Engineer: Which surface does this 66-residue minibinder cover on its target, a bacterial DUF3892 domain-containing protein?

The target sequence is: MSEHQVLCINKSNRQSAHERITHIGGKNPDGASWKLTQQDAISGIESGKWKFYVNAGGHSVWVIVAVSASGNKYLKTQNDGEQPNNLLSLPECA

The starting binder is: MNLSRRQRRVLAMMREAERQPRTSRSAAVRFEATQYRALARLYLRSGGRVRLPESFLEAMRERGYL

A model of the two together, with the target as the first chain:
Amino acid sequence: MSEHQVLCINKSNRQSAHERITHIGGKNPDGASWKLTQQDAISGIESGKWKFYVNAGGHSVWVIVAVSASGNKYLKTQNDGEQPNNLLSLPECA
Amino acid sequence: MNLSRRQRRVLAMMREAERQPRTSRSAAVRFEATQYRALARLYLRSGGRVRLPESFLEAMRERGYL
């Protein structure tokens, strides 16, 4: 199990907030960037290989897998409501 | 140059991690390889003074480097 800070996301033009995030990204300890699709990140979380977190309001908050009303999996933080607001507030990955 | 036993094992894992991005189609394998390469590089460049996190040590055990 490894832990990674999410520093950025990529978005689509979709109307639904849970479908809007396409990628999460961050930096390795040596400063090199990484980026994963939301699907690959979900798979890594569910298999127990990775944990992701966001720094929100000076505190680290875990990224979790949620299920939309349509049955689709998506990422949010533990302290979010239904929508992934902490992730959506991150800058776009370069 | 005389590397310690631990430094040689970290170097071996770094070399394996450098090969994975070129030889694997799996995004998960490539992502993990870049993480391990970054940590190994920092450790070796410090002469072993940078602490390796427990997740890296666990990965070394799983791969037979410890």

Analyst: It covers a face built mostly from strands, with adjoining loops and a little helix, where aromatic side chains mix with polar and charged ones. Every structure and every effect on binding here is computed rather than measured. Each variant is compared with the baseline, the best design so far.

Engineer: I'm deciding whether to order Phe31 to Ile, in the binder's second helix. Does it bind better or worse than the start?

Analyst: Worse; predicted binding drops. Neither design settles into a reliable pose on the target, so contacts cannot explain the difference. Phe31 stays.

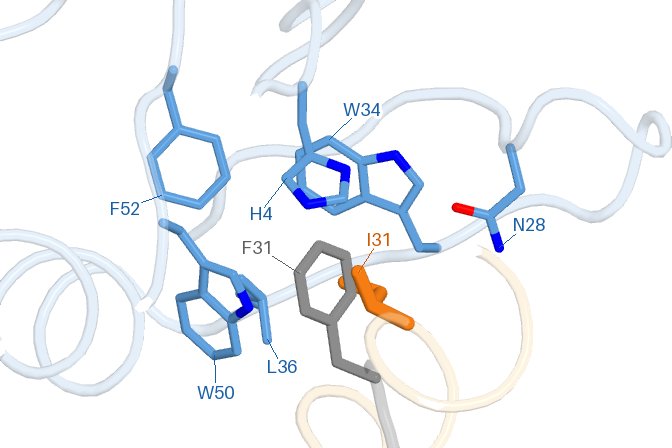
Binder Phe31 to Ile, with the old side chain gray, the new one orange, and target His4, Asn28, Trp34, Leu36, Trp50 and Phe52 blue. In every panel, a dashed line is a polar contact in that particular model; some don't hold up in repeat predictions, and the text doesn't count them.

Engineer: Can I order Gln35 to Asn, in the same helix, without worrying about losing binding?

Analyst: Yes, predicted binding improves greatly, and this becomes the baseline. The binder now has a credible pose, with Asn35 resting against target His4 and hydrogen bonding to target Asn28. An amide held one carbon closer to the backbone may meet that partner more readily.

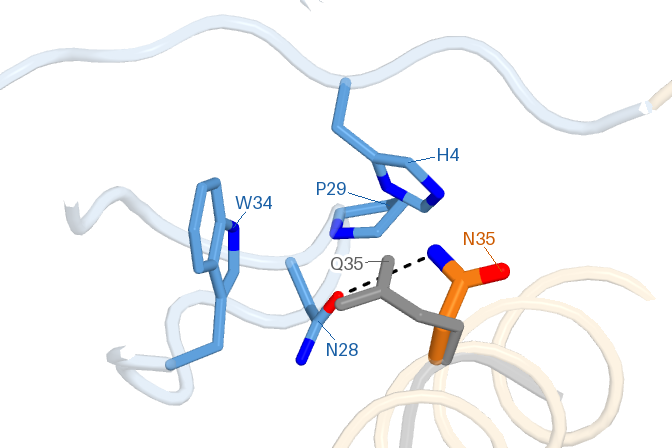
Binder Gln35 to Asn, with target His4, Asn28, Pro29 and Trp34.

Engineer: If we swap in Thr34 to Ser, next door, does the binder hold on any differently?

Analyst: Yes, its modelled hold weakens, so Thr34 stays. Both side chains hydrogen bond to target Asn28, which leaves the drop unexplained.

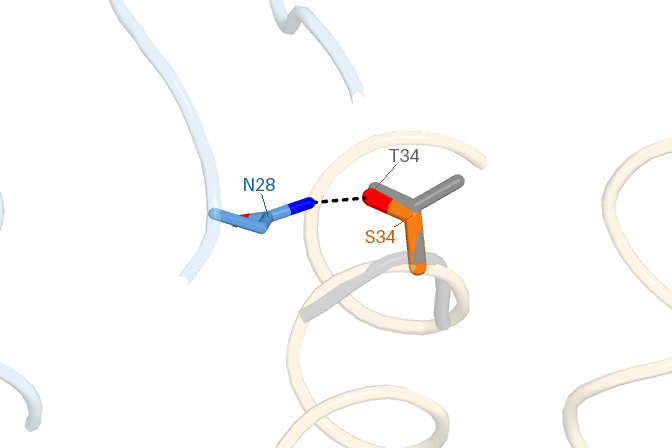
Binder Thr34 to Ser, with target Asn28.

Engineer: Does Ala38 to Val, further along the second helix, bind better or worse?

Analyst: Far worse, by prediction. Ala38 lies against Asp30 in a target loop, and with valine no dependable pose emerges. A branched side chain probably needs more room than the loop allows.

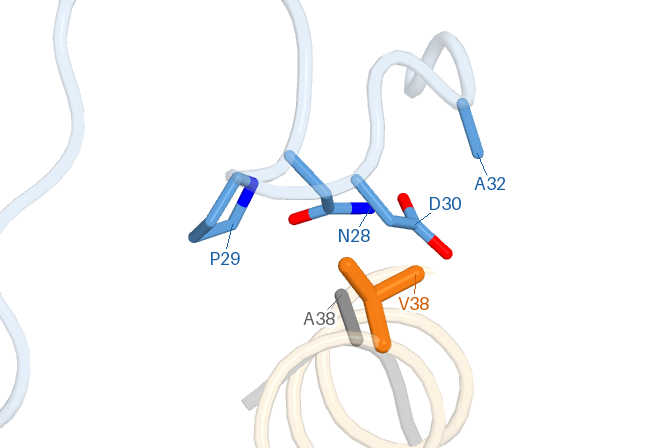
Binder Ala38 to Val, laid onto the baseline's pose, with target Asn28, Pro29, Asp30 and Ala32.

Engineer: Is Ala27 to Ser, early in that helix, safe to order?

Analyst: Yes, binding is expected to improve, and the edit carries forward. Alanine only grazes target Leu36 and Asp40. Serine sits against Leu36, hydrogen bonds to the target's Thr37 backbone, and bonds to Asp40 through both side chain and backbone. Its small hydroxyl seems well matched to these polar groups.

Elsewhere, binder Ala28 gains packing and a backbone hydrogen bond with Asp40. Binder Glu32 trades a hydrogen bond to target Trp50 for a salt bridge with target Lys49, and binder Asn35 loses its contact with His4.

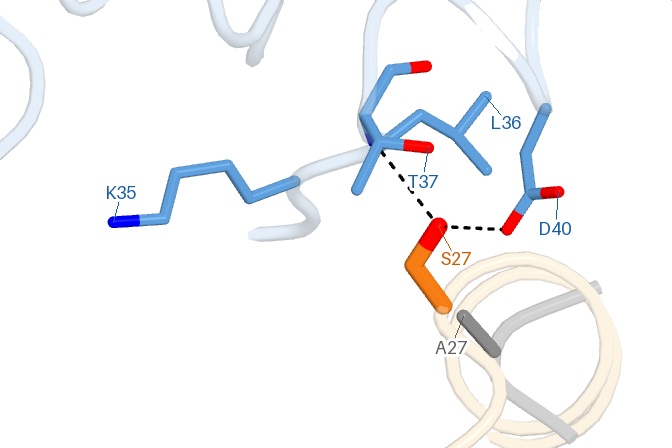
Binder Ala27 to Ser, with target Lys35, Leu36, Thr37 and Asp40.

Engineer: On this baseline, does Thr34 to Ser change the binder's hold?

Analyst: Not really; the prediction is about the same. Either hydroxyl reaches target Asn28, and threonine's extra methyl appears to matter little in this setting. The baseline keeps Thr34.

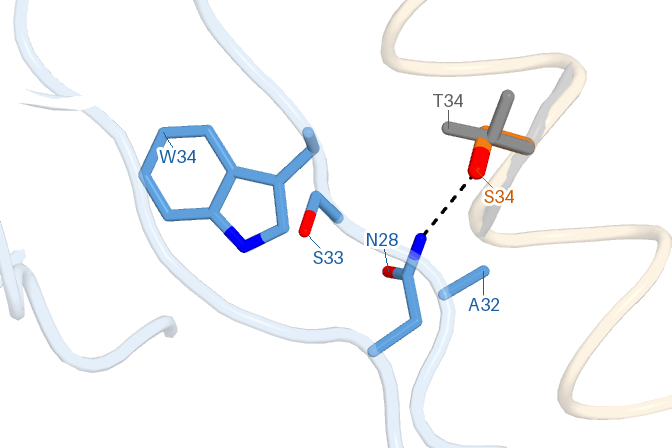
Binder Thr34 to Ser, with target Asn28, Ala32, Ser33 and Trp34.

Engineer: I'm considering Ala38 to Leu. Is it better or worse than the baseline?

Analyst: Much worse; predicted binding falls sharply. Alanine nestles against target Asn28 and Asp30, whereas leucine meets Pro29 and Asp30, and binder Leu42 loses its own contact with Pro29. The larger side chain may displace its neighbor from the target loop.

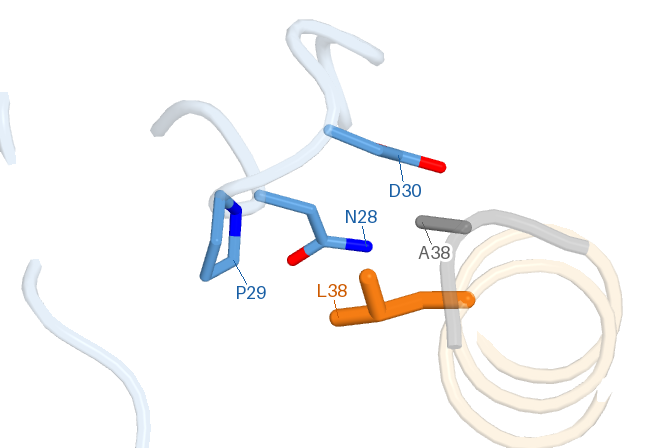
Binder Ala38 to Leu, with target Asn28, Pro29 and Asp30.

Engineer: Can I order Ser27 to Arg without losing binding?

Analyst: No, a large loss is predicted. Serine hydrogen bonds to target Thr37 and Asp40, while the arginine variant cannot be placed reliably. Arginine can pair with aspartate in principle, but it is probably too long for such a close approach.

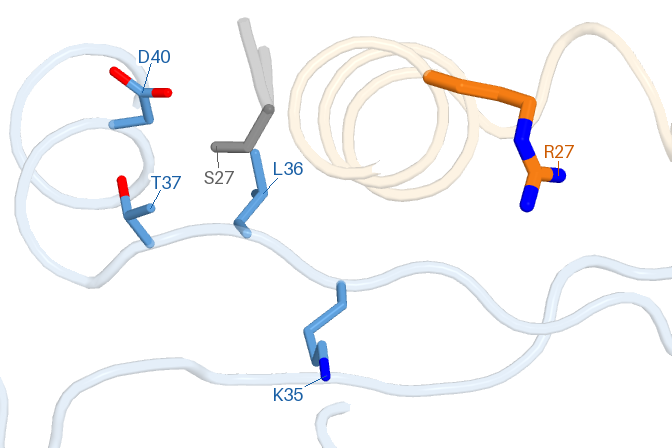
Binder Ser27 to Arg, laid onto the baseline's pose, with target Lys35, Leu36, Thr37 and Asp40.

Engineer: If we swap in Ala38 to Arg, does the hold change?

Analyst: Yes, the computed hold is far weaker. Alanine's fit against target Asn28 and Asp30 gives way to an uncertain pose. Even a charge opposite to Asp30 does not help, which suggests that size is the obstacle, as with valine and leucine.

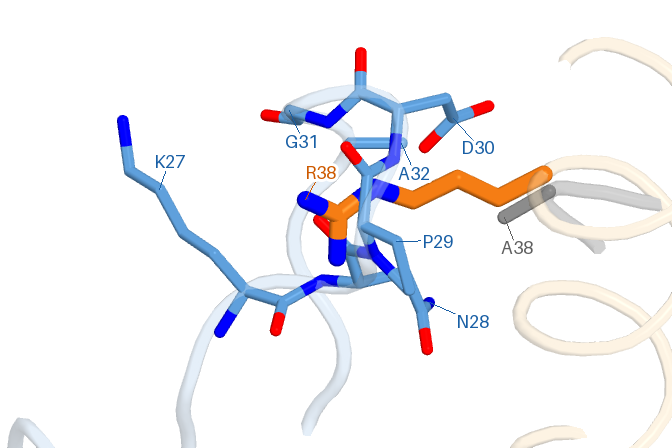
Binder Ala38 to Arg, laid onto the baseline's pose, with target Lys27 through Ala32.

Engineer: Does Arg37 to Lys, the adjacent binder position, bind better or worse?

Analyst: Neither, it's predicted to be about the same. Arginine just brushes target Asp30, and lysine makes no lasting contact. The charge is preserved and there seems little to lose. Arg37 stays.

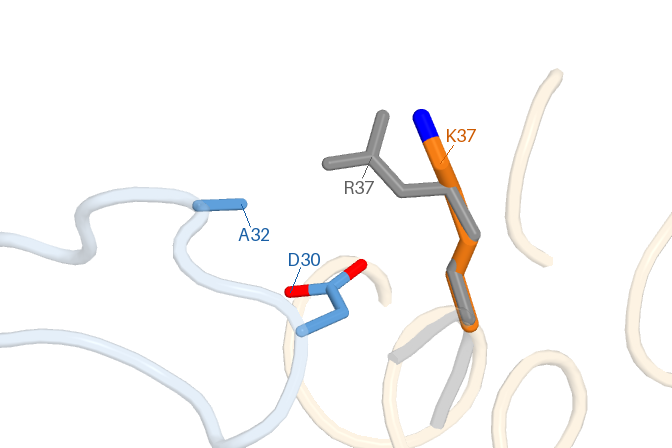
Binder Arg37 to Lys, with target Asp30 and Ala32.

Engineer: Can I order Pro21 to Leu, in the binder's first helix, without risking binding?

Analyst: Yes, a large improvement is predicted, making this the new baseline. The contacts don't explain it: neither residue consistently touches the target, binder Ser27 loses its backbone hydrogen bond to target Asp40, and binder Glu32 loses its salt bridge with target Lys49. Proline lacks the backbone hydrogen that helical bonding uses, so leucine may steady the helix and help indirectly.

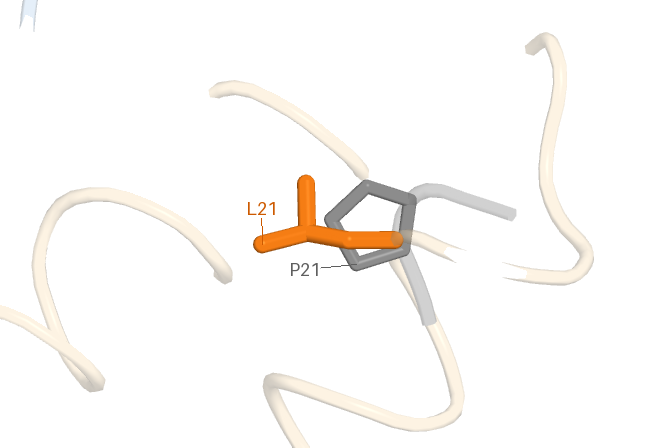
Binder Pro21 to Leu, with no target residue near enough to be drawn.

Engineer: With Phe31 to Trp, does the binder hold on any differently?

Analyst: Yes, it is predicted to lose much of its hold. Phe31 sits among target His4, Trp34, Leu36, Trp50 and Phe52, a largely aromatic, hydrophobic pocket. Tryptophan yields no trustworthy pose, perhaps because its double ring overfills that space.

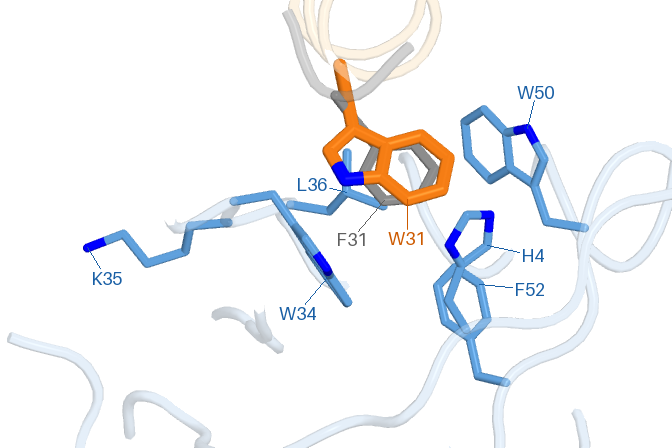
Binder Phe31 to Trp, with target His4, Trp34, Leu36, Trp50 and Phe52.

Engineer: I'm weighing Asn35 to Tyr. Better or worse?

Analyst: Neither; modelled binding is about level. Asparagine's hydrogen bond to target Asn28 is replaced by tyrosine packing against target Ser2, His4 and Asn28, which may compensate. Since a ring fits here, size alone is unlikely to explain asparagine's advantage over glutamine. Asn35 stays.

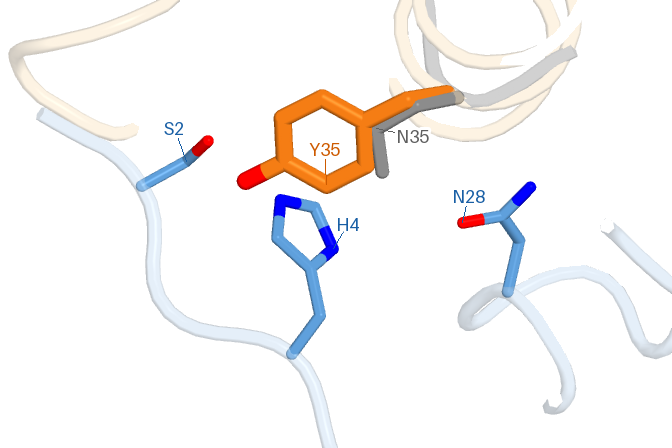
Binder Asn35 to Tyr, with target Ser2, His4 and Asn28.

Engineer: Is Phe31 to Met safe to order?

Analyst: No, predicted binding drops steeply. Without the phenyl ring among the target's aromatic residues, the binder has no well-defined placement. Methionine is hydrophobic too, but it is flexible and lacks a flat face, so the pocket appears to select for shape as well.

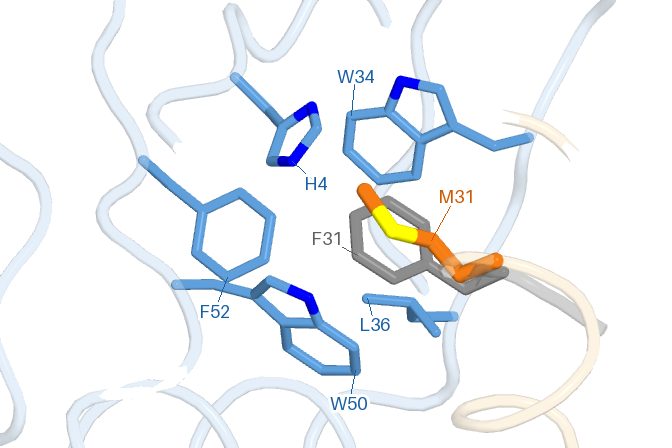
Binder Phe31 to Met, with target His4, Trp34, Leu36, Trp50 and Phe52.

Engineer: If we swap in Ser55 to Ala, in the binder's third helix, does the hold change?

Analyst: Not really; the computed hold is much as before. Both residues lean on target Ser2, so the binder's hydroxyl looks dispensable. The baseline is unchanged.

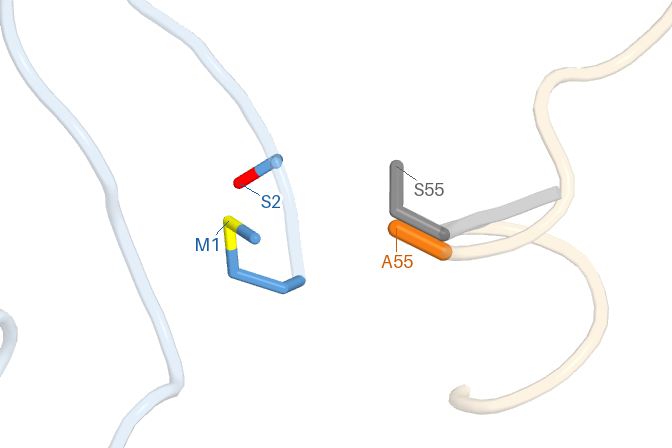
Binder Ser55 to Ala, with target Met1 and Ser2.

Engineer: With Leu21 in the binder, is Thr34 to Ser better or worse?

Analyst: Neither, according to the prediction. The hydrogen bond to target Asn28 persists again. Thr34 stays, and serine's cost on an earlier baseline suggests that an edit's effect can depend on the surrounding sequence.

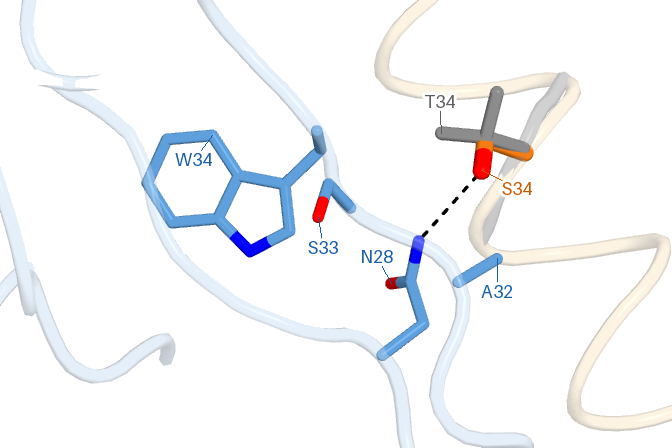
Binder Thr34 to Ser, with target Asn28, Ala32, Ser33 and Trp34.

Engineer: Can I order Ala28 to Ser, in the second helix, without worrying?

Analyst: Yes, binding is expected to hold steady. Both residues touch target Asp40 and hydrogen bond to it through their backbone, a bond that needs no hydroxyl. Ala28 is retained.

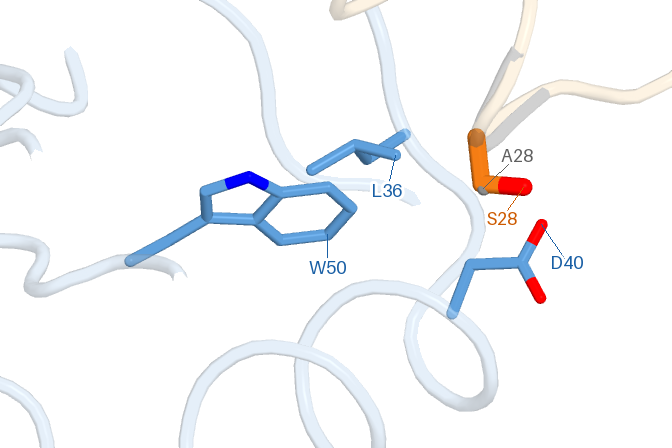
Binder Ala28 to Ser, with target Leu36, Asp40 and Trp50.

Engineer: Does Glu32 to Trp, one turn along, alter the binder's hold?

Analyst: Yes, its predicted hold loosens, so Glu32 stays. Glutamate lies against target Trp50, while tryptophan keeps no regular contact with the target. The bulky ring may be unable to settle where the flexible chain does.

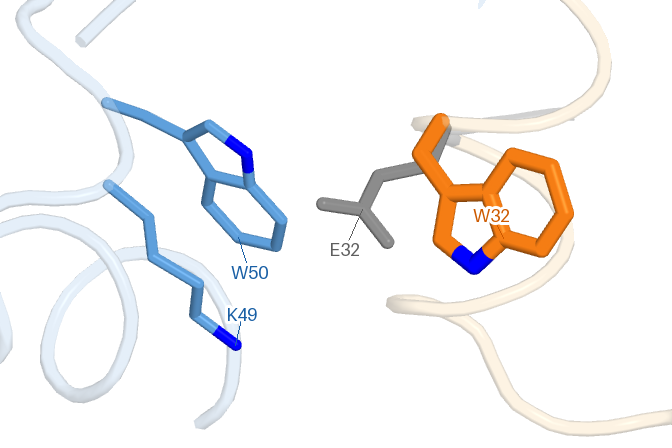
Binder Glu32 to Trp, with target Lys49 and Trp50.

Engineer: Does Ser55 to Asn bind better or worse than the baseline?

Analyst: Neither; predicted binding is similar. Asparagine meets target Ser2 as serine does, and its amide adds no hydrogen bond to the target. Ser55 stays.

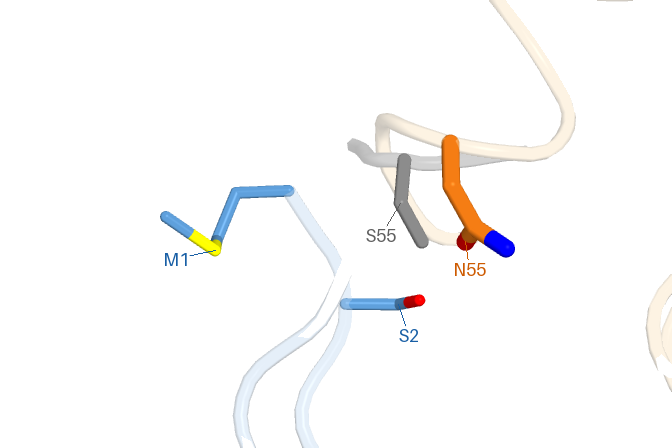
Binder Ser55 to Asn, with target Met1 and Ser2.

Engineer: Which design comes out best overall?

Analyst: The one carrying Gln35 to Asn, Ala27 to Ser and Pro21 to Leu. It is predicted to bind far better than the start, with a confidently modelled interface.

Its sequence is: MNLSRRQRRVLAMMREAERQLRTSRSSAVRFEATNYRALARLYLRSGGRVRLPESFLEAMRERGYL

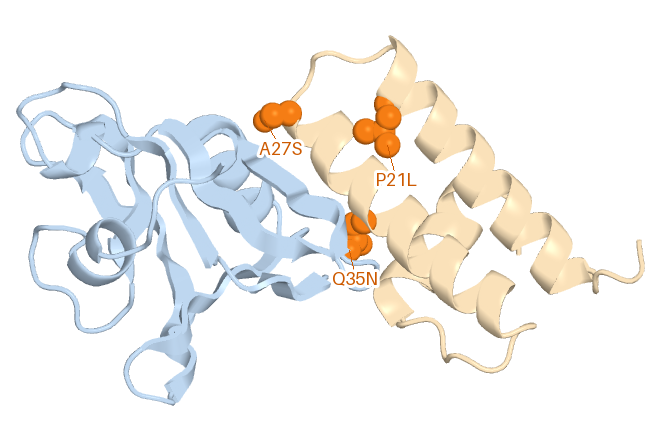
The whole final complex, with the target pale blue, the binder pale orange, and side chains that differ from the start as orange spheres.

Engineer: What does this target want from a binder?

Analyst: The predictions favor an interface carried by the binder's second helix, with Phe31 in the pocket formed by target His4, Trp34, Leu36, Trp50 and Phe52. Early in that helix, they favor a small hydroxyl at binder position 27 to bond with target Thr37 and Asp40, alanine or serine at 28, and glutamate over tryptophan at 32, beside target Trp50.

Binder Thr34 and Asn35 both hydrogen bond to target Asn28. Threonine is the safer choice at 34, while tyrosine does about as well as asparagine at 35. Binder position 38 does best as alanine, close against the target loop. Nearby, binder Arg41 forms a salt bridge with target Asp30 and binder Leu42 rests on target Pro29, though no variant edits either. Binder positions 37 and 55 tolerate the modest edits tried, and leucine is favored over proline at 21, away from the interface.

The predictions argue against replacing Phe31, even with another hydrophobic residue, against enlarging Ala38, and against glutamine at 35. They also disfavor arginine at 27 or 38, however inviting the target's nearby aspartates look.